# Nanobody design against a phage ABA sandwich domain

The target was a phage ABA sandwich domain-containing protein from Paenibacillus.

Target sequence: MRAKKMTDQYLTSKLADLMGFEYFEQKAPPHNFVIKREDGSSDWFIPCSEYNHVKESEDKALDVDQIGYLAHLTYATGHSYHEGLTYDTAEAMLRATPRQRAEAAYMTLKGAQS

Starting nanobody sequence: QVQLVESGGGLVQPGGSLRLSCAASGFDFSGAQMSWVRQAPGEGFEWVSSIGPDGEVYDGDSAKGRFTTSRDDAKNTLYLQMSNLQPEDTGVYYCATSEDLGRGSPSFSWGQGTQVTVSS

Computed backbone of the complex, before any changes:
């Protein structure tokens, strides 16, 4: 299933799985995912809306497959995979929303599992 | 520091009942949202329920119709009354709390859990 077609909730759960997080979805206000850290602490995980939450997944995706992540991010911003790095695609990536970054991170990490 | 201690787990037959308790200390219990979370063997965490500081209860799918969450602020204790237990309810049940330790950065603290085993 392509990340663009996922709901924020579904994409968040799939991304948390790929990150290897222990987590649950709290369906009480504020209706967010909660991840459990190895040090025993817990954090909210809202990668589709919060830059500081998606950054961890983006960093892992870049570490795993830099070229793949940039291609997926380009695609997530509405450009073609084959456009490469241009001033237009670079600007689109810099302006990318948390949701678009989460889509790219998911596609990159999912591809690396195989 | 925050301490959460669950108790009341045990072995029951299908259809049975258990009451879990969570003794809380080290934070403002009466102002906190409290949650029950469970983990079956070899599976991920599942949210069971939450209860807010003014008593609002939110039930997950597994709790709806069978489990009742309550709190006693005078005793700093969270409760989970479970009825009509089935084998799929087997797991470790954790008490958790979320606290806003900074603006927009809440965290959760977890207890060590209490084992519930439902088998014939």
């Amino acid at each position: 299933m392509r990340a663009k077609k996922m709901t924020d909730q579904y994409l968040t759960s799939k991304l948390a799985d790929l990150m290897g997080f222990e987590y649950f979805e709290q369906k009480a206000p504020p209706h967010n995912f909660v991840i459990k850290r190895e040090d025993g602490s817990s954090d909210w995980f809202i990668p589709c809306s919060e830059y500081n939450h998606v950054k961890e997944s983006e960093d892992k995706a870049l570490d795993v497959d830099q070229i793949g992540y940039l291609a997926h991010l380009t695609y997530a911003t509405g450009h073609s995979y084959h456009e490469g790095l241009t001033y237009d695609t670079a600007e689109a990536m810099l302006r990318a929303t948390p949701r678009q970054r989460a889509e790219a991170a998911y596609m990159t990490l999912k591809g690396a599992q195989s | 520091q925050v301490q959460l201690v669950e108790s009341g787990g045990g072995l029951v037959q299908p259809g049975g009942s258990l009451r879990l308790s969570c003794a809380a200390s080290g934070f403002d219990f009466s102002g906190a949202q409290m949650s029950w979370v469970r983990q079956a063997p070899g599976e991920g965490f599942e949210w069971v329920s939450s209860i807010g500081p003014d008593g609002e209860v939110y039930d997950g799918d597994s709790a709806k119709g069978r489990f009742t969450t309550s709190r006693d602020d005078a005793k700093n204790t969270l409760y989970l009354q479970m009825s009509n237990l089935q084998p799929e309810d087997t797991g470790v049940y954790y008490c958790a709390t979320s606290e806003d330790l900074g603006r927009g950065s809440p965290s959760f603290s977890w207890g060590q859990g209490t084992q519930v085993t439902v088998s014939s």

All structures and binding changes described here were predicted by a computational model, not observed in experiments.

## CDR1, CDR2 and the target's Gln26–Pro29 loop

The first design made the swap Ser50Asn in the binder's CDR2, and predicted affinity fell sharply. The serine had only grazed target Gln26 and Ala28, yet with asparagine the nanobody could not be placed reliably on the target. Both side chains are polar, so the larger amide may have lacked room.

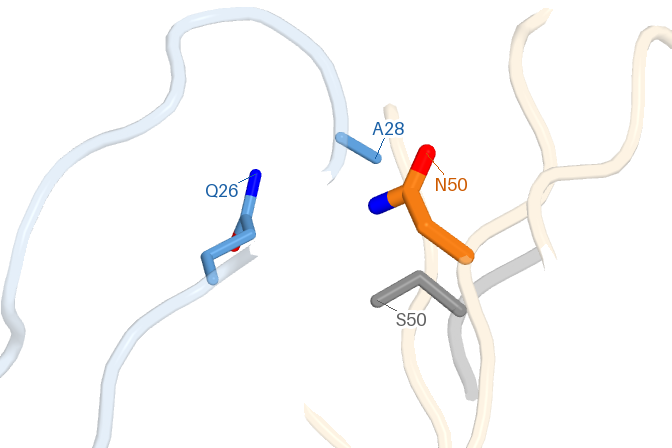
Ser50Asn beside target Gln26 and Ala28, with the old side chain in gray, the new one in orange and target residues in blue. Dashes in these pictures mark polar contacts in a single prediction; the discussion ignores those that don't recur across predictions.

Ser35Lys/Tyr58Trp/Phe108Leu, with one swap in each CDR of the starting design, was strongly disfavored by the calculation. Binder Ser35 had hydrogen-bonded to target Gln26, Tyr58 had rested on target Ala28 and Pro29, and Phe108 had packed against target Phe24, Val34 and Ser42. No dependable complex emerged, and the loss could not be assigned to one swap.

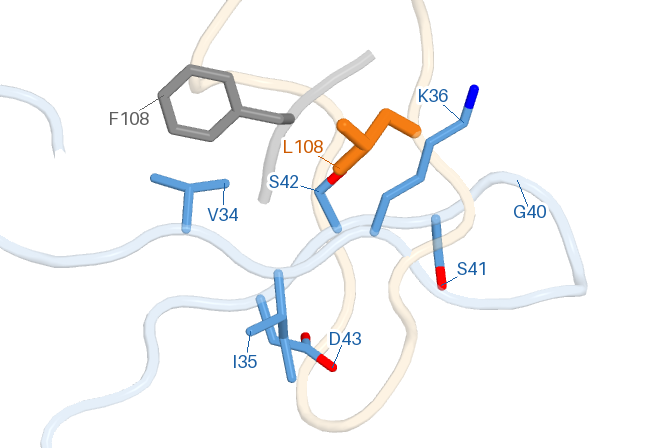
Phe108Leu laid onto the earlier design's pose, near target residues including Val34, Lys36 and Ser42.

Gln33Glu, in CDR1, gave weaker predicted binding than the starting design. The glutamine had lightly touched target Gln26 and Pro29, and the variant's placement was uncertain. Glutamate has nearly the same shape, which suggested that the cost lay in its negative charge or its inability to donate a hydrogen bond.

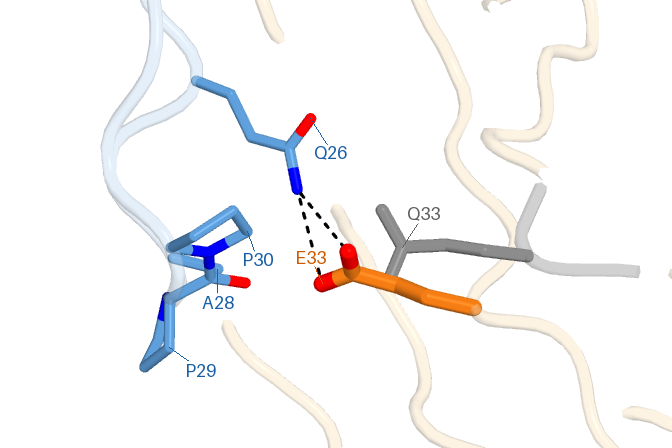
Gln33Glu with target Gln26, Ala28, Pro29 and Pro30.

Ser50Gln/Tyr58Glu/Ser107His was far inferior by the score. The CDR2 swaps enlarged the side chain beside target Gln26 and replaced the ring on target Ala28 and Pro29 with a charge, while CDR3 lost a serine that had skimmed target Ser42. A carboxylate is a poor partner for such nonpolar side chains, but there was no trustworthy structure to confirm that explanation.

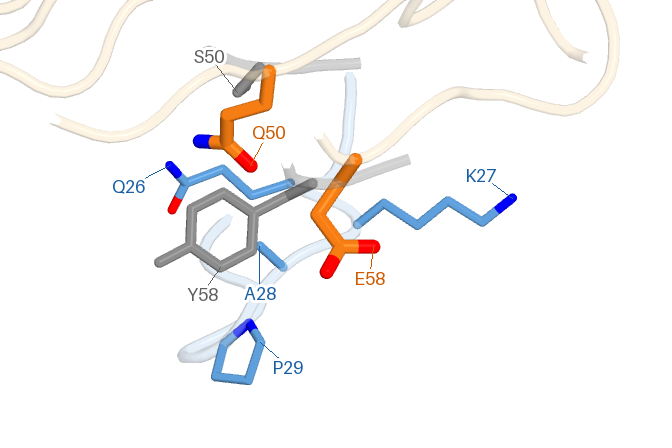
Ser50Gln/Tyr58Glu with target Gln26, Lys27, Ala28 and Pro29.

## CDR3, the target's strands and the neighboring loops

Gln33Ile/Pro106Val/Ser107Tyr, again made from the starting design, was expected to hurt. In CDR3, Pro106 had lain against target Trp44, whereas binder Gln33 and Ser107 had made only glancing contacts. The new side chains offered more nonpolar surface, but no convincing binding arrangement was found for them.

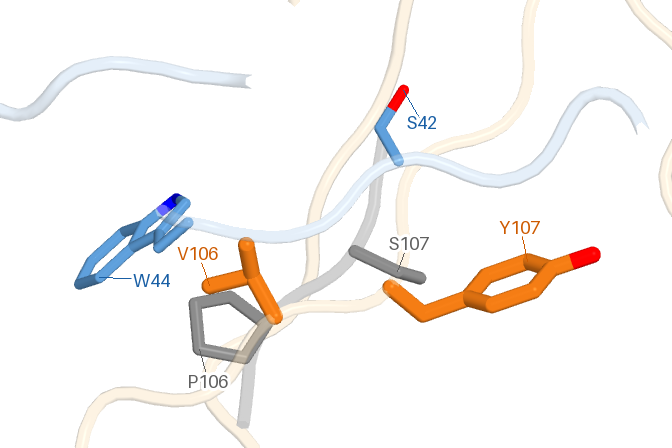
Pro106Val/Ser107Tyr with target Ser42 and Trp44.

With Tyr58His/Pro106Ser/Phe108Ile, predicted binding was much weaker. The original rings had all packed against the target: Tyr58 on its Ala28 and Pro29, Pro106 on its Trp44, and Phe108 around its Val34. Smaller or more polar replacements probably covered these surfaces less well, although their own contacts could not be established.

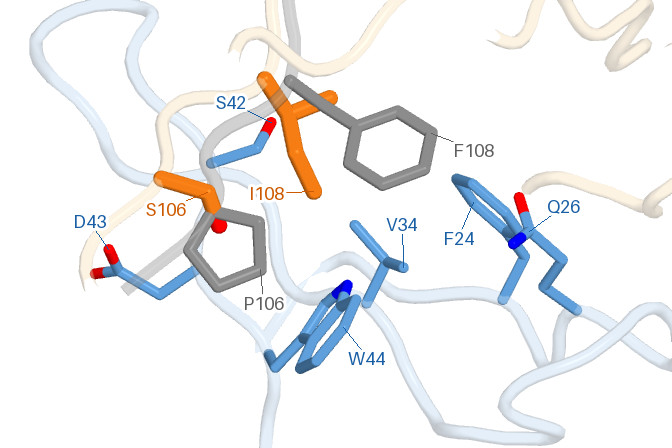
Pro106Ser/Phe108Ile laid onto the earlier design's pose, near target Phe24, Val34, Ser42 and Trp44.

The single swap Tyr58Asn was disfavored by the calculation. It removed the CDR2 ring from target Ala28 and Pro29 and left the binder's position in doubt. Aromatic rings often stack well on proline, and a short amide presumably could not supply the same broad surface.

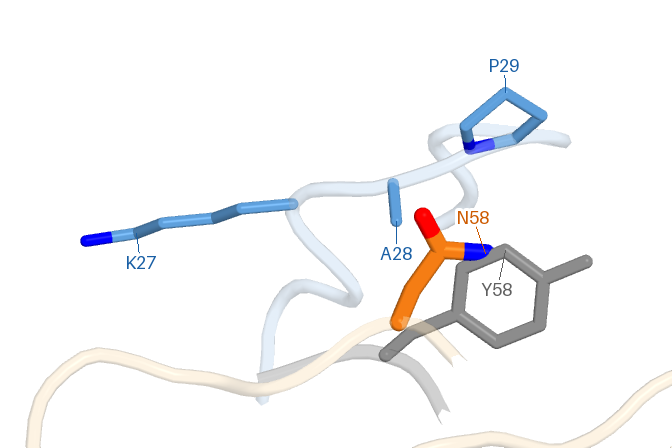
Tyr58Asn with target Lys27, Ala28 and Pro29.

For Tyr58Asp/Pro106Lys/Phe108Ile, predicted affinity fell steeply. Charged side chains replaced the rings that had met target Pro29 and Trp44, and a branched one replaced the ring on target Val34. Lost nonpolar packing was a plausible cause, but the complex was too uncertain to interpret.

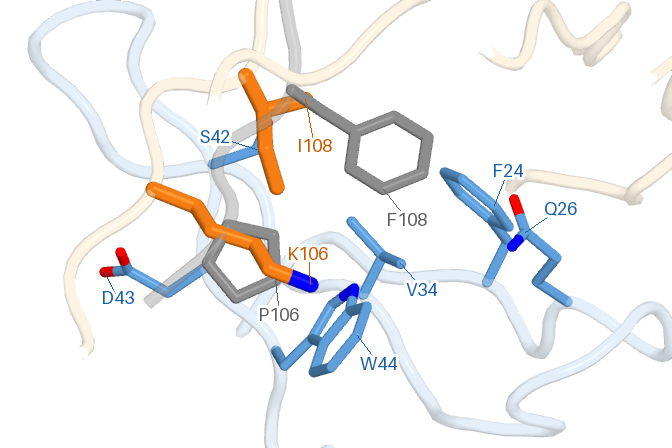
Pro106Lys/Phe108Ile laid onto the earlier design's pose, near target Phe24, Val34, Asp43 and Trp44.

Ser35Arg/Pro106Glu/Phe108Gln was expected to hurt greatly. A long, positively charged arginine replaced the serine bonded to target Gln26, and polar groups replaced the CDR3 rings on target Trp44, Phe24 and Val34. Such groups are costly to bury without partners, which may explain why no reliable complex was predicted. The starting sequence remained the best design so far.

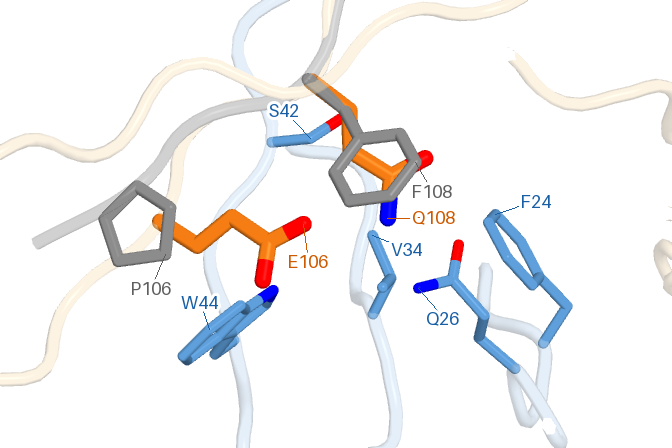
Pro106Glu/Phe108Gln laid onto the earlier design's pose, near target Phe24, Val34, Ser42 and Trp44.

Ser35Leu/Gly104Ser/Pro106Ala was strongly favored by the calculation and became the best design so far. In CDR1, Leu35 gave up the serine's hydrogen bond to target Gln26 and packed against target Phe24, a natural partner for a hydrophobic side chain. In CDR3, Gly104 had made no lasting contact, but Ser104 lay against target Glu50 and hydrogen-bonded to it. Binder Ala106 kept the packing on target Trp44 and added a backbone hydrogen bond to target Asp43. Unlike proline, alanine has a backbone NH and fewer conformational restraints, which may have let the loop settle along the target strand.

Other binder residues shifted too. Ser50 gained a hydrogen bond to target Gln26, Ser105 gained one to target Asp43, and Asp100 met target Trp44, while Phe108 left target Phe24. No single swap could be credited, and all three were carried forward.

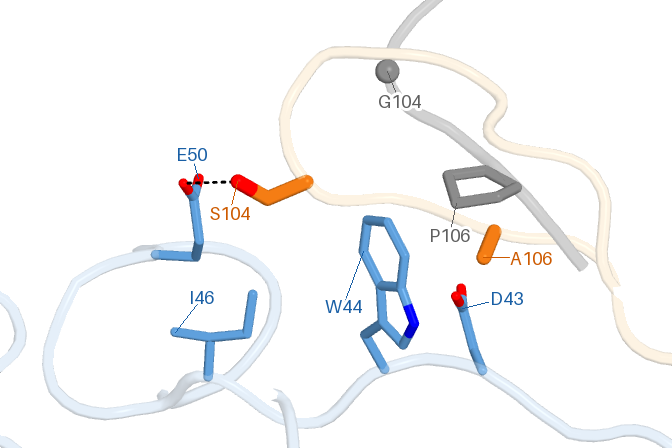
Gly104Ser/Pro106Ala, with the old binder laid onto the new pose, beside target Asp43, Trp44, Ile46 and Glu50.

Gly102Ser, in CDR3, was inferior by the score to this new design. Neither residue made a steady contact with the target, but several contacts elsewhere disappeared: binder Trp47 and Asp100 came away from target Phe24 and Trp44, respectively, and binder Ser104 lost its hydrogen bond to target Glu50. The effect therefore seemed indirect, perhaps a change of loop shape in this particular sequence.

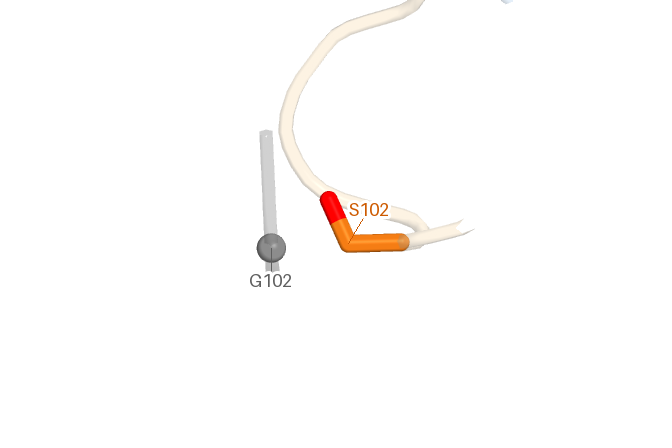
Gly102Ser, with no target residue close enough to be drawn.

With Leu35Asp/Tyr58Gly/Phe108Tyr, predicted binding was far weaker. Aspartate put a charge where leucine had met target Phe24, and glycine removed the ring from target Ala28 and Pro29. Tyrosine added a hydroxyl to binder Phe108, which by then sat against target Val34, Ser42, Asp43 and Trp44. Any of these could have contributed, and the model settled on no clear orientation.

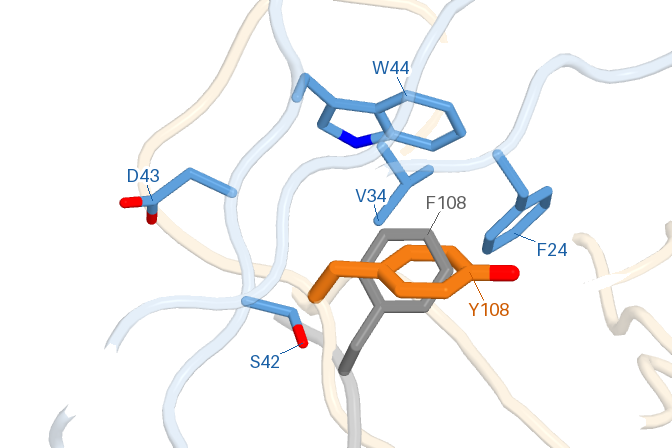
Phe108Tyr with target Phe24, Val34, Ser42, Asp43 and Trp44.

## Around target Gln26, Asp43 and Trp44

Gln33Thr/Tyr58Trp/Ala106Met was disfavored by the calculation. Binder Thr33 lost the glutamine's faint contacts with the target loop, while Trp58 preserved the packing on target Ala28 and Pro29. Binder Met106 lay against target Asp43 and Trp44 but lacked alanine's backbone hydrogen bond. Target Asp43 also lost its contacts with binder Ser105 and Phe108, and target Trp44 lost binder Asp100, although Phe108 regained target Phe24. The longer methionine may have displaced CDR3, but it was not tested alone.

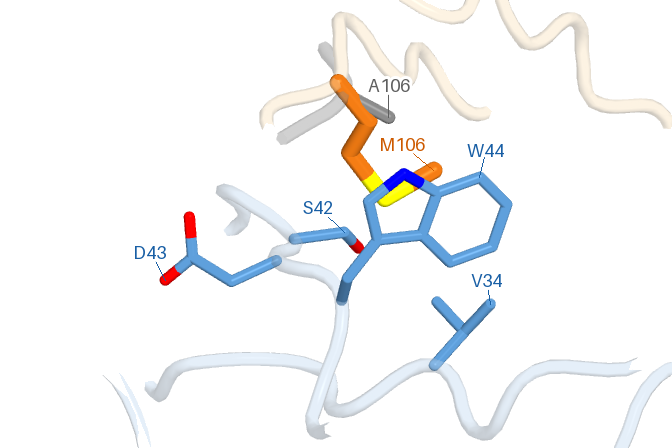
Ala106Met with target Val34, Ser42, Asp43 and Trp44.

With Ser98Gln, in CDR3, predicted affinity rose. The serine had made no persistent contact, whereas glutamine hydrogen-bonded to target Gln26. Its extra length probably brought the amide within reach, and two amides pair readily because each can donate and accept. The swap joined Leu35, Ser104 and Ala106 in the best design so far.

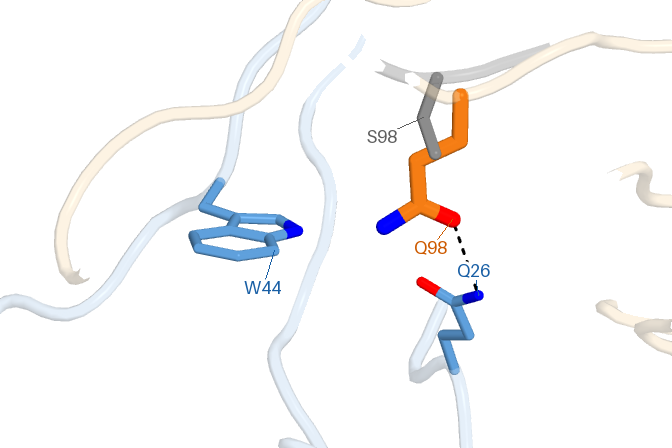
Ser98Gln with target Gln26 and Trp44.

Ser50Thr/Ser104Pro/Phe108Leu was far inferior by the score. Binder Thr50 kept the hydrogen bond to target Gln26 and added packing on target Ala28. Binder Pro104 retained what the serine had by then, packing on target Glu50 and a backbone hydrogen bond to target His53. Leu108, however, held only target Val34, giving up the ring's contacts with target Ser42, Asp43 and Trp44. The bonds from binder Ser105 and Ala106 to target Asp43 also vanished, as did binder Asp100's contact with target Trp44. This pattern cast suspicion on the leucine without clearing the other swaps.

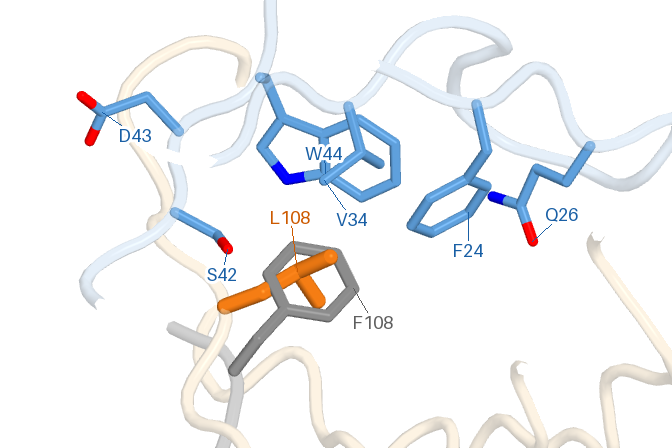
Phe108Leu with target Phe24, Val34, Ser42, Asp43 and Trp44.

Gly52Leu/Asp100Gln/Gly102Ser gave stronger predicted binding, and all three swaps were kept. Binder position 52, in CDR2, had no steady contact before or after. In CDR3, Gln100 rested on target Trp44 as aspartate had, and position 102 only brushed that ring in either form. The contacts thus did not explain the gain. Gly102Ser had been disfavored alone in an earlier design, so either its effect depended on context or the other swaps outweighed it.

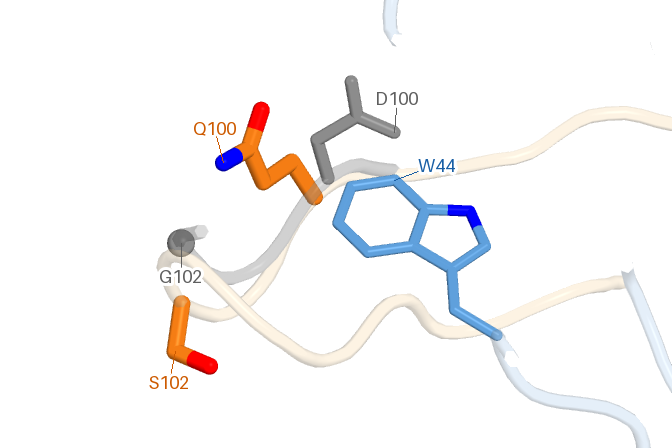
Asp100Gln/Gly102Ser with target Trp44.

Ser50Arg/Tyr58Trp/Ala106Arg was expected to hurt severely. In the best design so far, Ser50 made only light contact with target Gln26 and Ala28, Tyr58 covered target Ala28 and Pro29, and Ala106 engaged target Asp43 and Trp44. The variant could not be positioned with confidence. Bulky, charged arginines may have crowded sites that had held small residues.

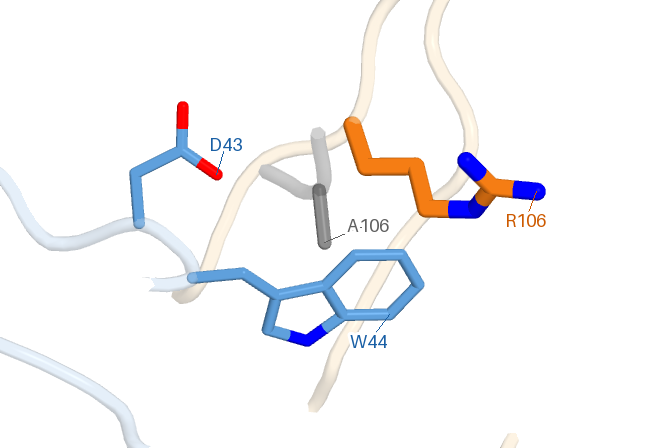
Ala106Arg laid onto the earlier design's pose, beside target Asp43 and Trp44.

For Ser50Pro/Ser102Gly/Ser105Gly, predicted affinity fell a long way. Binder Ser50 and Ser102 had been marginal contacts, but Ser105 had hydrogen-bonded to target Asp43. Proline might have strained CDR2, and the glycines might have loosened CDR3 and cost that bond, though no reliable structure showed this.

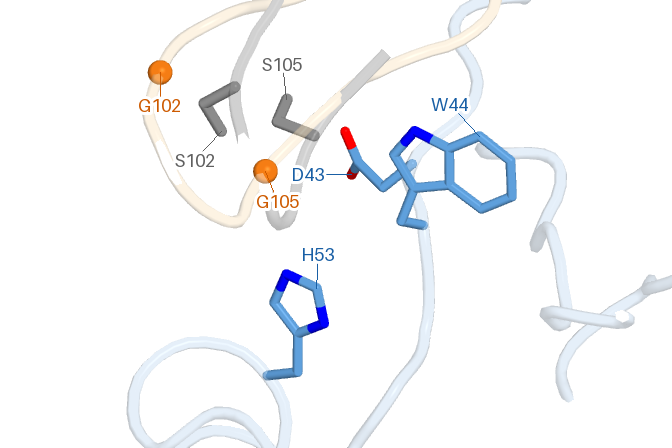
Ser102Gly/Ser105Gly with target Asp43, Trp44 and His53.

## The whole interface

The best design overall carried Ser35Leu/Gly52Leu/Ser98Gln/Asp100Gln/Gly102Ser/Gly104Ser/Pro106Ala. Its predicted binding was far stronger than that of the starting nanobody, and its interface was modelled with confidence.

Final sequence: QVQLVESGGGLVQPGGSLRLSCAASGFDFSGAQMLWVRQAPGEGFEWVSSILPDGEVYDGDSAKGRFTTSRDDAKNTLYLQMSNLQPEDTGVYYCATQEQLSRSSASFSWGQGTQVTVSS

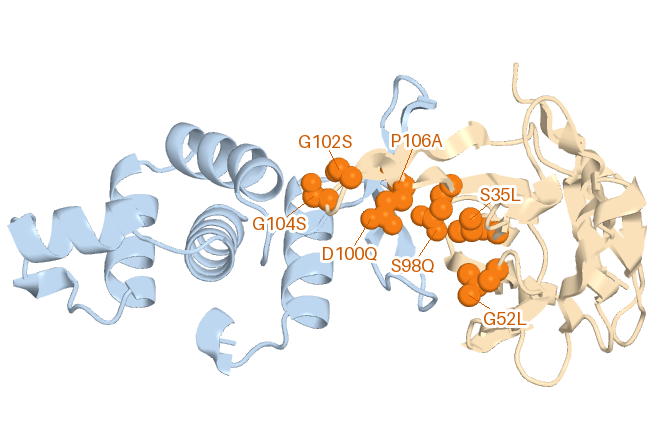
The whole final complex, with the target in pale blue, the binder in pale orange and the side chains that differ from the start as orange spheres.

The predictions favored a binder that surrounded target Phe24 with hydrophobic side chains, here Leu35 and the unchanged framework residues Val37, Phe45, Trp47 and Trp110. Binder Trp110 also hydrogen-bonded to target Ser42. Along the target's Gln26–Pro29 loop, they favored a ring and neutral amides: binder Tyr58 lay on target Ala28 and Pro29, Gln33 ended up bonded to the backbone of target Pro29, and Gln98 bridged target Gln26 and Trp44.

Along the target's Ser42–Trp44 strand, the preferred CDR3 combined phenylalanine at 108 with small residues at 104 to 106. Binder Ser105 and the backbone of Ala106 hydrogen-bonded to target Asp43, Ser104 reached target Glu50 and His53, and Gln100, Ala106 and Phe108 packed against target Trp44.

The predictions disfavored charges at binder positions 33, 35, 58 and 106, replacements for the small serine at 50, and replacements for Tyr58 or Phe108. That evidence was most direct for Gln33Glu, Ser50Asn and Tyr58Asn, which were tested alone, and the rest came from combined swaps. Overall, the calculation favored keeping the target's nonpolar surfaces covered while small or neutral polar binder residues supplied hydrogen bonds around them.